# Minibinder substitutions against a Bacillales oxidoreductase

The target was an oxidoreductase from Bacillales.

Target sequence: MKLGFIGCGIISDAHLQGLISLKNEGKPAFDIAAVCDLDPDKAGRFAAKVSEETGVRPNVYTDYRKMLERENLAAVSILVTHDVHHTVAEDCFAAGVHVQMQKPLAISPSFGRKMIDDAAKYGKVLTLCEPSILGAGNVATAKAVQDGLIGSVYLVMDYATSPVRNGFFAGTPWRHMKGRAGAGWINDHGVHRTHSFLEVVGAVDEVFAYTKIFEKVRTDGSVTIEPTGEDVAVTVLRFAGGALGHWMCATAIHGEGTGGLHLYGSKGSLRPGQHALLDSGSRISHQELIEQYAGNVVQDPFAHSFQELWDAIADGTPPLSSSAKCLEALSVVFAALESAHTGQPVKVSEIVDGSRHAYEDTVIAEMSM

Starting binder sequence: MTKEELDKLYKAADKQIKKVVKPGDILLDAELDEEKKVAYYLYEIGPDVYRVIIADPNSKDGDAKVIDLNEDN

Modelled complex:
């Protein structure tokens, strides 16, 4: 099956290596027929890299609509900025082309719903490349918890704290503006976490959160920004299965940060990437969890994402994270933002169905500025 | 950026990233800064443990700048 690339930024190299990994293992892999970037030098560089690595030079475009017209593609990988995901995807579906989207699904839930509705309207597959759930260790963790390794999960604690004022996002001013990024760190990074919550623990029922902008002026010494995206988000989660969660995304941290996902169950605890400690006193290493629970999962998360796209097209095999789950993961983020905006607890289902959208309205208003 | 600047940046990035990235590190995000002519990579190197790698073709020592987001740098 023929694949096109829409976006030839640095992340495209990881997608290329994923396809090469599948071919080297003798597995079905897309043939890269065309590449597109608004910057002809980026498109030309990526085409040359594809030619070198695969022995076949793709056709080069600077207009993806012309690429869709002139090429007979089965699918595209969309690697563009968040704010245009829904527009590019709709044009691809209308051209009869299946889509692999880079995370996040969309800038906000209403555009995510539109994208899912457009896929259904045109009878096309939509998959998301979310590497944080597709790696062998991530799959093993989810499977181990699902199989009851630590019993019933009672408590989920997830902390991602970082001093962003020291350079993270400094080179990407758009990431600080909610009209471009949807929110601050809770959206850009937090979708990785909410995807993990859904796969490891299950559906999130309700959230309550506070968010704030503490660093009202952000700078790396050469660029100065007045952000509209939050730098601290503190969230309490209620999972549909009964677990409680405490989730923090913070980039306005001075001194020392902290991090980790911690799962506490009725039979033990699990620190993904590190170990499980069971009530028996048994300690199971991360490598042992992979050996016991990963099965035959392809190790490269980008290779795994392309395998899911192929299988969904070829025989209708659902991906690990369905488009509905992808919308749900984005909706957990926006439920937290809605909760902080309104001062009320928010049901994730109310964000998914669009009945609550007060925070999102402020995003859409800034997109129009 | 010119074609020459892009080629130099990607070549430097390939070399510099390979020196730092370990098996099991998960690339979450990558972005070019066209004004500074550097590349940013965000890796998850453990559960909620993050590393930013800044690839720079004009680096004084030929190495990327590494910032561990969960540590005092």
């Amino acid at each position: 099956m023929k694949l096109g690339f829409i976006g030839c930024g640095i992340i495209s190299d990881a997608h290329l290596q994923g396809l090469i990994s599948l071919k080297n293992e003798g597995k079905p892999a897309f043939d890269i027929a065309a590449v597109c970037d608004l910057d002809p030098d980026k498109a030309g560089r990526f085409a040359a890299k594809v030619s070198e690595e695969t022995g076949v030079r793709p056709n080069v475009y600077t207009d993806y609509r012309k690429m869709l017209e002139r090429e007979n593609l089965a699918a595209v990988s969309i690697l563009v900025t968040h704010d245009v995901h829904h527009t590019v995807a709709e044009d691809c579906f209308a051209a009869g082309v299946h889509v692999q989207m880079q995370k996040p699904l969309a800038i906000s839930p209403s555009f995510g719903r539109k994208m899912i509705d457009d896929a259904a309207k045109y009878g096309k597959v939509l998959t998301l490349c979310e590497p944080s759930i597709l790696g062998a260790g991530n799959v093993a963790t989810a499977k181990a918890v699902q199989d009851g390794l630590i019993g019933s999960v009672y408590l989920v604690m997830d902390y991602a704290t970082s001093p962003v004022r020291n350079g993270f996002f400094a080179g990407t001013p758009w990431r600080h503006m909610k009209g471009r990024a949807g929110a601050g760190w809770i959206n850009d990074h937090g979708v990785h976490r909410t995807h993990s919550f859904l796969e490891v623990v299950g559906a999130v029922d309700e959230v309550f959160a506070y968010t704030k902008i503490f660093e009202k002026v952000r700078t790396d010494g050469s660029v100065t920004i007045e952000p509209t995206g939050e730098d601290v988000a503190v969230t309490v989660l209620r999972f549909a299965g009964g677990a409680l969660g405490h989730w923090m995304c913070a980039t306005a941290i001075h001194g020392e940060g902290t991090g980790g996902l911690h799962l506490y169950g009725s039979k033990g605890s699990l620190r993904p990437g590190q170990h499980a400690l069971l009530d028996s006193g048994s300690r199971i290493s991360h490598q042992e969890l992979i050996e016991q629970y990963a099965g035959n999962v392809v190790q490269d998360p980008f290779a795994h994402s392309f395998q899911e796209l192929w299988d969904a097209i070829a025989d209708g095999t659902p991906p690990l994270s369905s488009s509905a789950k992808c919308l749900e993961a984005l909706s957990v983020v926006f439920a937290a933002l809605e909760s902080a905006h309104t001062g009320q607890p928010v049901k994730v289902s109310e964000i998914v169905d669009g009945s609550r959208h007060a925070y999102e309205d402020t995003v859409i208003a800034e997109m129009s500025m | 950026m010119t074609k020459e600047e892009l080629d130099k940046l990607y070549k430097a990035a390939d070399k510099q990233i390979k020196k730092v990235v370990k098996p099991g590190d998960i690339l979450l995000d990558a972005e070019l800064d066209e004004e500074k002519k550097v590349a940013y990579y965000l890796y998850e190197i453990g559960p909620d443990v993050y590393r930013v790698i800044i690839a720079d073709p004009n680096s004084k020592d030929g190495d990327a700048k590494v910032i561990d987001l969960n540590e005092d740098n």

All structures and binding outcomes here were predicted by computation, and none was measured.

Step 1. The substitution L69→V shortened a binder loop residue that rested against target S162. Predicted binding was weaker, and the starting design remained the parent sequence. The variant could not be placed reliably on the target, so its contacts offered no explanation.

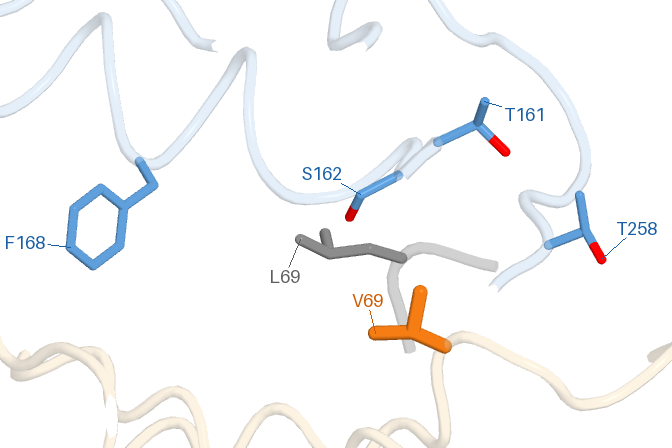
L69→V near target T161, S162, F168 and T258, with the old side chain gray, the new one orange and target residues blue. In every panel, a dashed line is a polar contact in that particular model; the text goes by what most predictions agree on, which may be fewer bonds.

Step 2. K3→E reversed a charge in the binder's first helix, where lysine touched target D41 and hydrogen-bonded to it through the backbone. The variant was predicted to bind far better and became the parent sequence. E3 kept those contacts and also reached target G44 and R45, while binder D29 gained a salt bridge to target R175. Removing a positive charge near R45 probably let the helix settle closer.

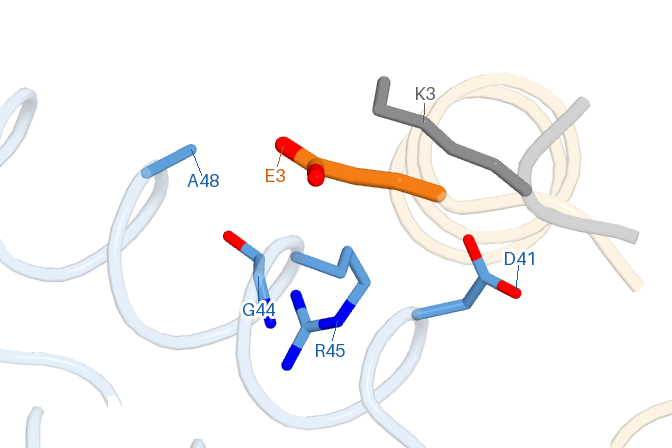
K3→E with target D41, G44, R45 and A48.

Step 3. E44→N and Y50→H altered the binder's second and third strands. E44 had formed a salt bridge with target R193, and Y50 had touched target A160 and hydrogen-bonded to H189. The pair underperformed in silico and was dropped. N44 had no stable partner, and H50 met H189 without the hydrogen bond. Either lost polar interaction could have been responsible.

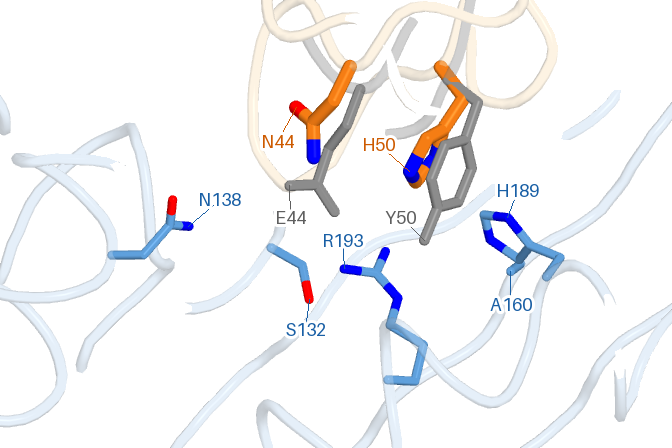
E44→N and Y50→H with target N138, A160, H189 and R193.

Step 4. L28→R placed a long, charged side chain in the binder's first strand, where leucine lay against target H192. The calculation strongly disfavored it, and the parent sequence stood. No dependable bound arrangement emerged, so a poor fit of arginine to a site suited to leucine was only a possible reason.

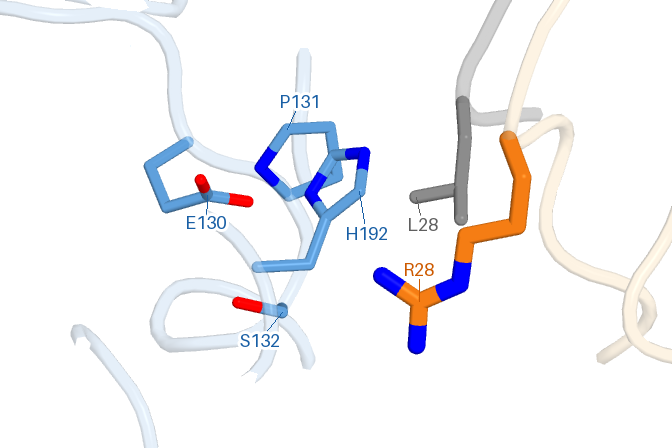
L28→R with target E130, P131, S132 and H192.

Step 5. D48→G and E71→K changed two binder loop residues. D48 had touched target Y159, A160 and G260 and paired with R193, but lay near the negative charge of D158; E71 only grazed target E256 and G257. Predicted binding was stronger, and both substitutions were carried forward. G48 made a backbone-to-backbone hydrogen bond with target G260, while K71 found no lasting contact. Glycine plausibly relieved repulsion and let the main chains meet, although neither substitution was tested alone.

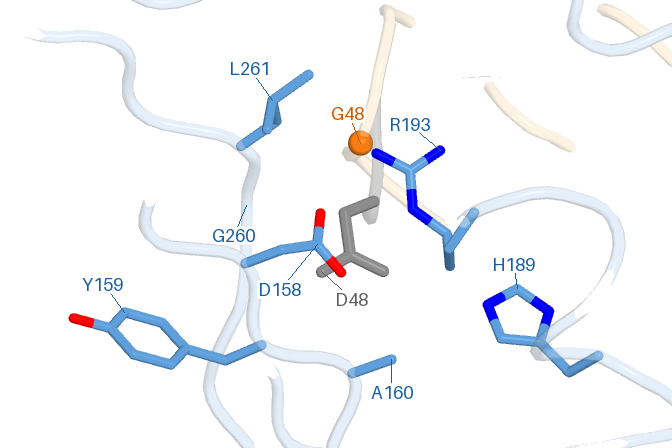
D48→G with target D158, Y159, R193 and G260.

Step 6. E3→K and G48→D restored two starting residues. Binder E3 had contacted target D41, G44 and R45, and G48 had bonded to the backbone of target G260. This combination was predicted to bind far worse and was discarded. K3 scarcely reached D41, and D48 again sat near target D158, without the G260 hydrogen bond. Charge repulsion at both sites was a reasonable reading, though their shares could not be separated.

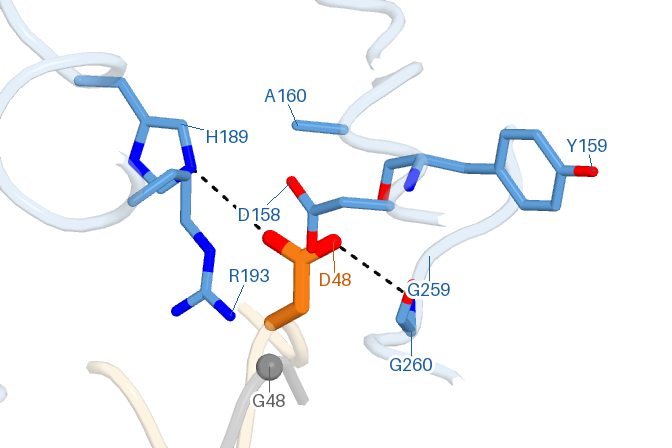
G48→D with target D158, R193, G259 and G260.

Step 7. A30→G removed a methyl group that touched target I10 from the binder's first strand. Predicted binding was essentially unchanged, and the parent sequence kept alanine. G30 only brushed target I10 and R175, and binder D14 gained a salt bridge to target K49. The small nonpolar contact was apparently dispensable, or its loss was offset.

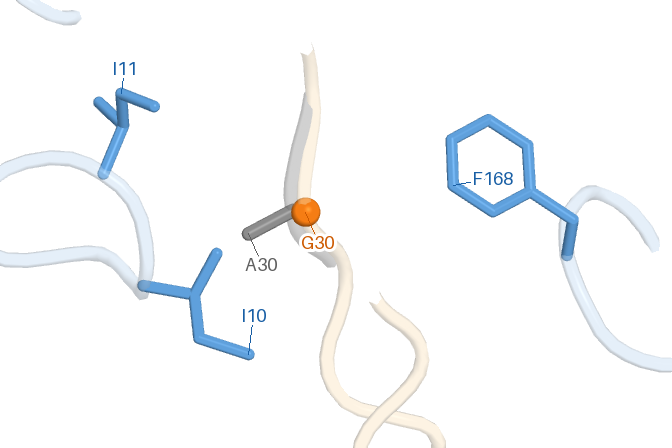
A30→G with target I10, I11 and F168.

Step 8. E3→A and D72→S removed two binder acids, the first lying against target D41, G44 and R45, the second in a loop skimming target T258 and Q274. The calculation rated the variant about level with the parent sequence, which was retained. A3 preserved the backbone hydrogen bond to D41 and still touched R45, while S72 had no persistent partner. Neither carboxylate seemed essential in this background.

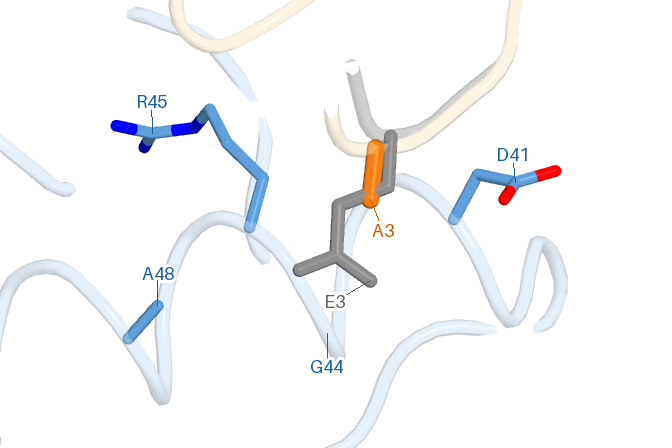
E3→A with target D41, G44, R45 and A48.

Step 9. I54→V trimmed a residue in the binder's third strand that had no regular contact with the target. It made little difference in silico and was not adopted. Valine likewise stayed off the interface, which probably explained the tolerance despite some rearranged contacts elsewhere.

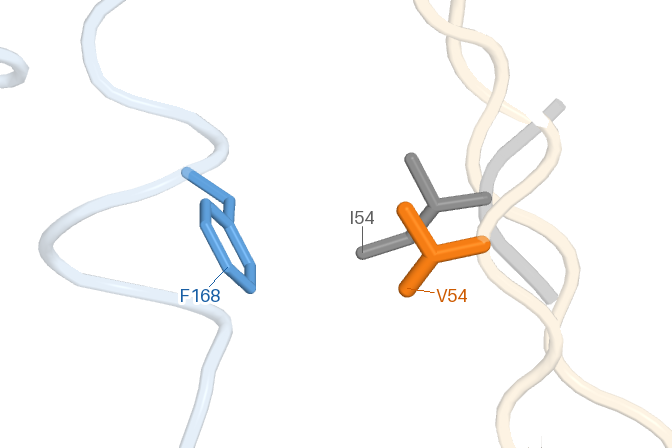
I54→V with target F168.

Step 10. E3→A was made alone, at the binder helix position touching target D41, G44 and R45. The variant was predicted to bind about as well, and E3 stayed. Alanine again held the D41 backbone hydrogen bond and the R45 contact. This suggested that the large gain in step 2 owed more to losing lysine than to acquiring a negative charge.

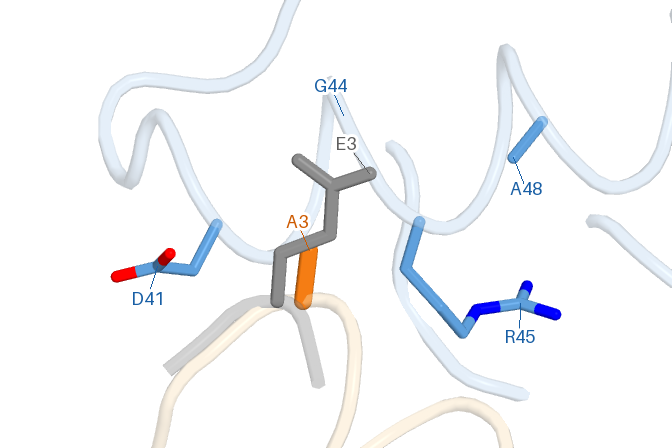
E3→A beside target D41, G44, R45 and A48.

Step 11. I67→Y introduced an aromatic ring in the binder's fourth strand, where isoleucine leaned on target V164. The calculation disfavored it, leaving the parent sequence unchanged. Tyrosine still touched V164, but backbone hydrogen bonds from binder G48 to target G260 and from binder L69 to target T258 disappeared. The bulkier ring may have pushed those loops away from their partners.

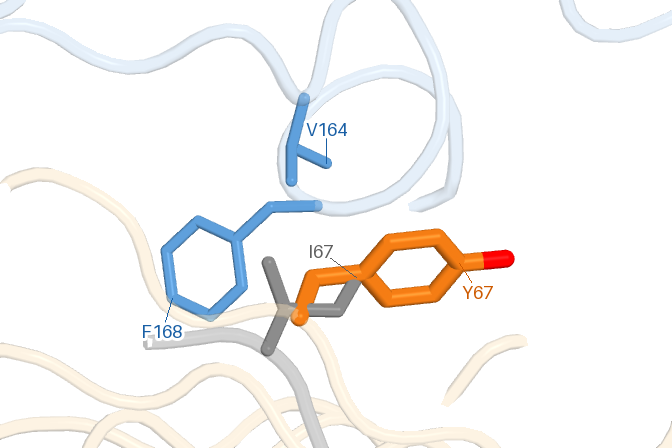
I67→Y with target V164 and F168.

Step 12. E31→M and E44→F made two acidic binder strand positions hydrophobic. E31 had touched target T172 and formed a salt bridge with R175; E44 had hydrogen-bonded to target N138 and paired with R193. Predicted binding was much weaker, and neither substitution was kept. M31 retained only T172, F44 hardly met R193, and the binder shifted on the target. Leaving the arginines without these acidic partners was the likely cost, though it could not be assigned to one position.

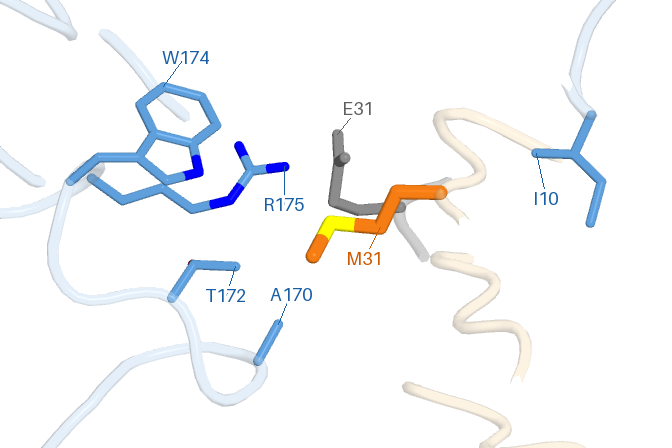
E31→M with target A170, T172, W174 and R175.

Step 13. D29→N neutralized a residue in the binder's first strand that formed a salt bridge with target K103, hydrogen-bonded to H192 and lay near D188. It underperformed by a wide margin in silico, so aspartate remained. N29 made only marginal contact with target R175, and backbone hydrogen bonds from binder E3 and L69 were also lost. Because asparagine is nearly the same size as aspartate, the charge was probably what mattered, with attraction to K103 outweighing repulsion from D188.

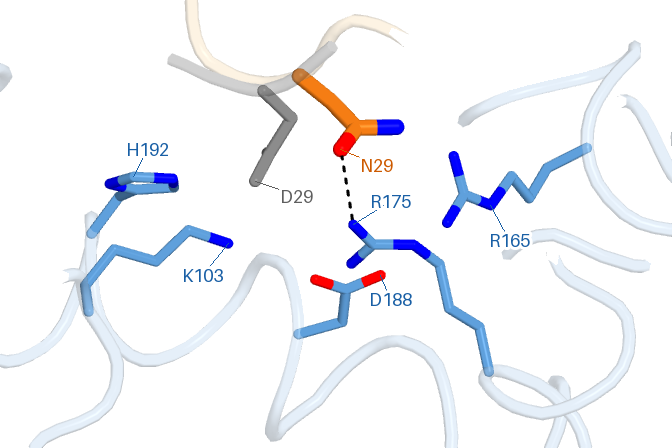
D29→N with target K103, R175, D188 and H192.

Step 14. E3→V and L28→H were combined. Binder E3 had contacted target D41, G44 and R45, and binder L28 had nestled against target S132 and H192. The variant was predicted to bind much worse and was set aside. V3 touched only D41, without the backbone hydrogen bond, whereas H28 kept both neighbors and added a hydrogen bond to H192. A polar residue at 28 may have been costly, consistent with step 4, but β-branched valine could also have disturbed the helix.

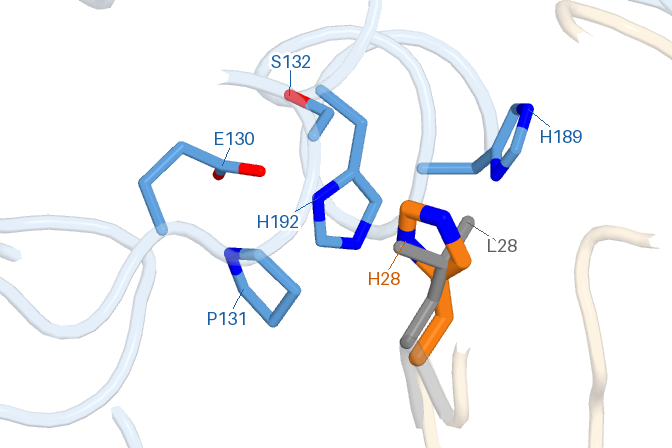
L28→H with target P131, S132, H189 and H192.

Step 15. G46→S added a small side chain in the binder's second strand, where glycine lightly touched target G273. It outperformed the parent sequence in silico and was carried forward. Serine itself only grazed target P272 and G273, but neighboring binder P47 gained contact and a backbone hydrogen bond with target L261, and binder Y40 reached target A170. Some polar contacts elsewhere were lost. The benefit was probably indirect, with serine favoring a backbone shape that brought the adjoining loop against the target strand.

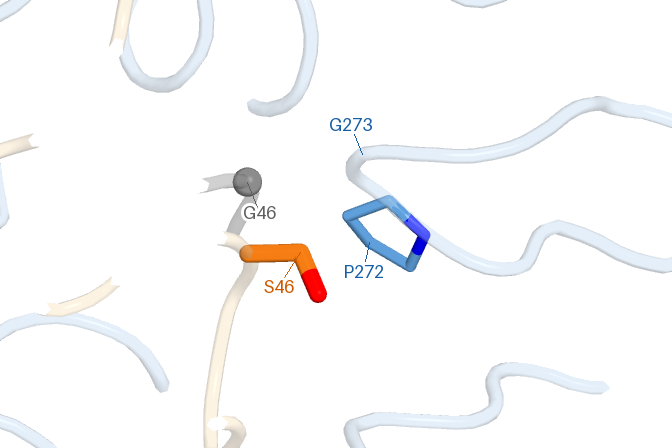
G46→S with target P272 and G273.

Step 16. Y50→Q and D72→M changed the binder's third strand and terminal loop. Y50 had touched target A160, while D72 by now lay against target G259 and G260, hydrogen-bonded to H262 and Q274, and formed a salt bridge with R271. The calculation showed no clear preference, and the parent sequence was kept. Q50 hydrogen-bonded to target H189, and M72 touched only Q274. The new bond, along with others from binder K36 to target D220 and from binder S46 to target P272, may have balanced the losses at 72.

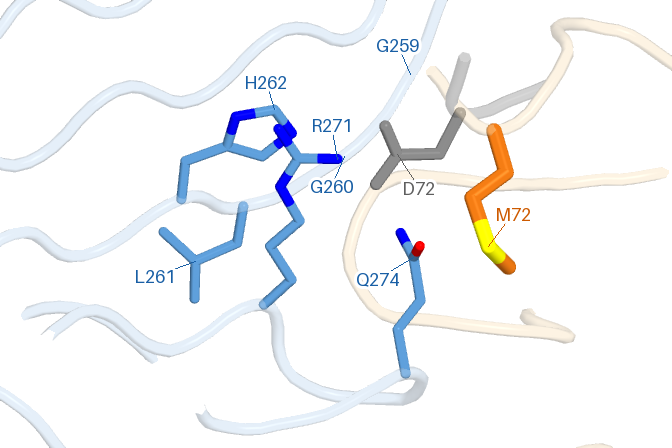
D72→M with target G259, G260, H262, R271 and Q274.

The best design overall was the one from step 15, carrying K3→E, G46→S, D48→G and E71→K. It was predicted to bind far better than the starting design, and its interface was modelled with confidence.

Final binder sequence: MTEEELDKLYKAADKQIKKVVKPGDILLDAELDEEKKVAYYLYEISPGVYRVIIADPNSKDGDAKVIDLNKDN

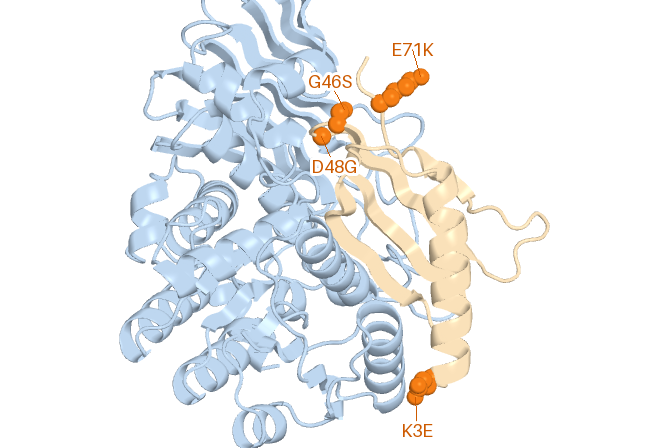
The final complex, with the target pale blue, the binder pale orange and side chains that differ from the start as orange spheres.

The predictions favored a binder whose strands presented acids to the target's basic residues: D29 to K103 and R175, E31 to R175, and E44 to R193. The evidence was clearest for D29, since the other two were replaced only in paired substitutions. Beside these charges, the calculation preferred aliphatic side chains, with leucine at binder position 28 against target H192, isoleucine over tyrosine at 67, and leucine over valine at 69. Binder Y10, L27 and Y41 covered target I10 and I11 but were never varied.

At binder position 3, glutamate and alanine were about equally favored beside target D41 and R45. Serine at 46 and, less certainly, glycine at 48 suited the binder segment approaching the backbone of target G260 and L261. Binder positions 30, 54 and 72 tolerated the substitutions tried, as did position 50 with glutamine alongside M72. The predictions argued against lysine at 3, arginine at 28, added bulk at 67 and neutralizing the strand acids, and probably also against an acid at 48 next to target D158.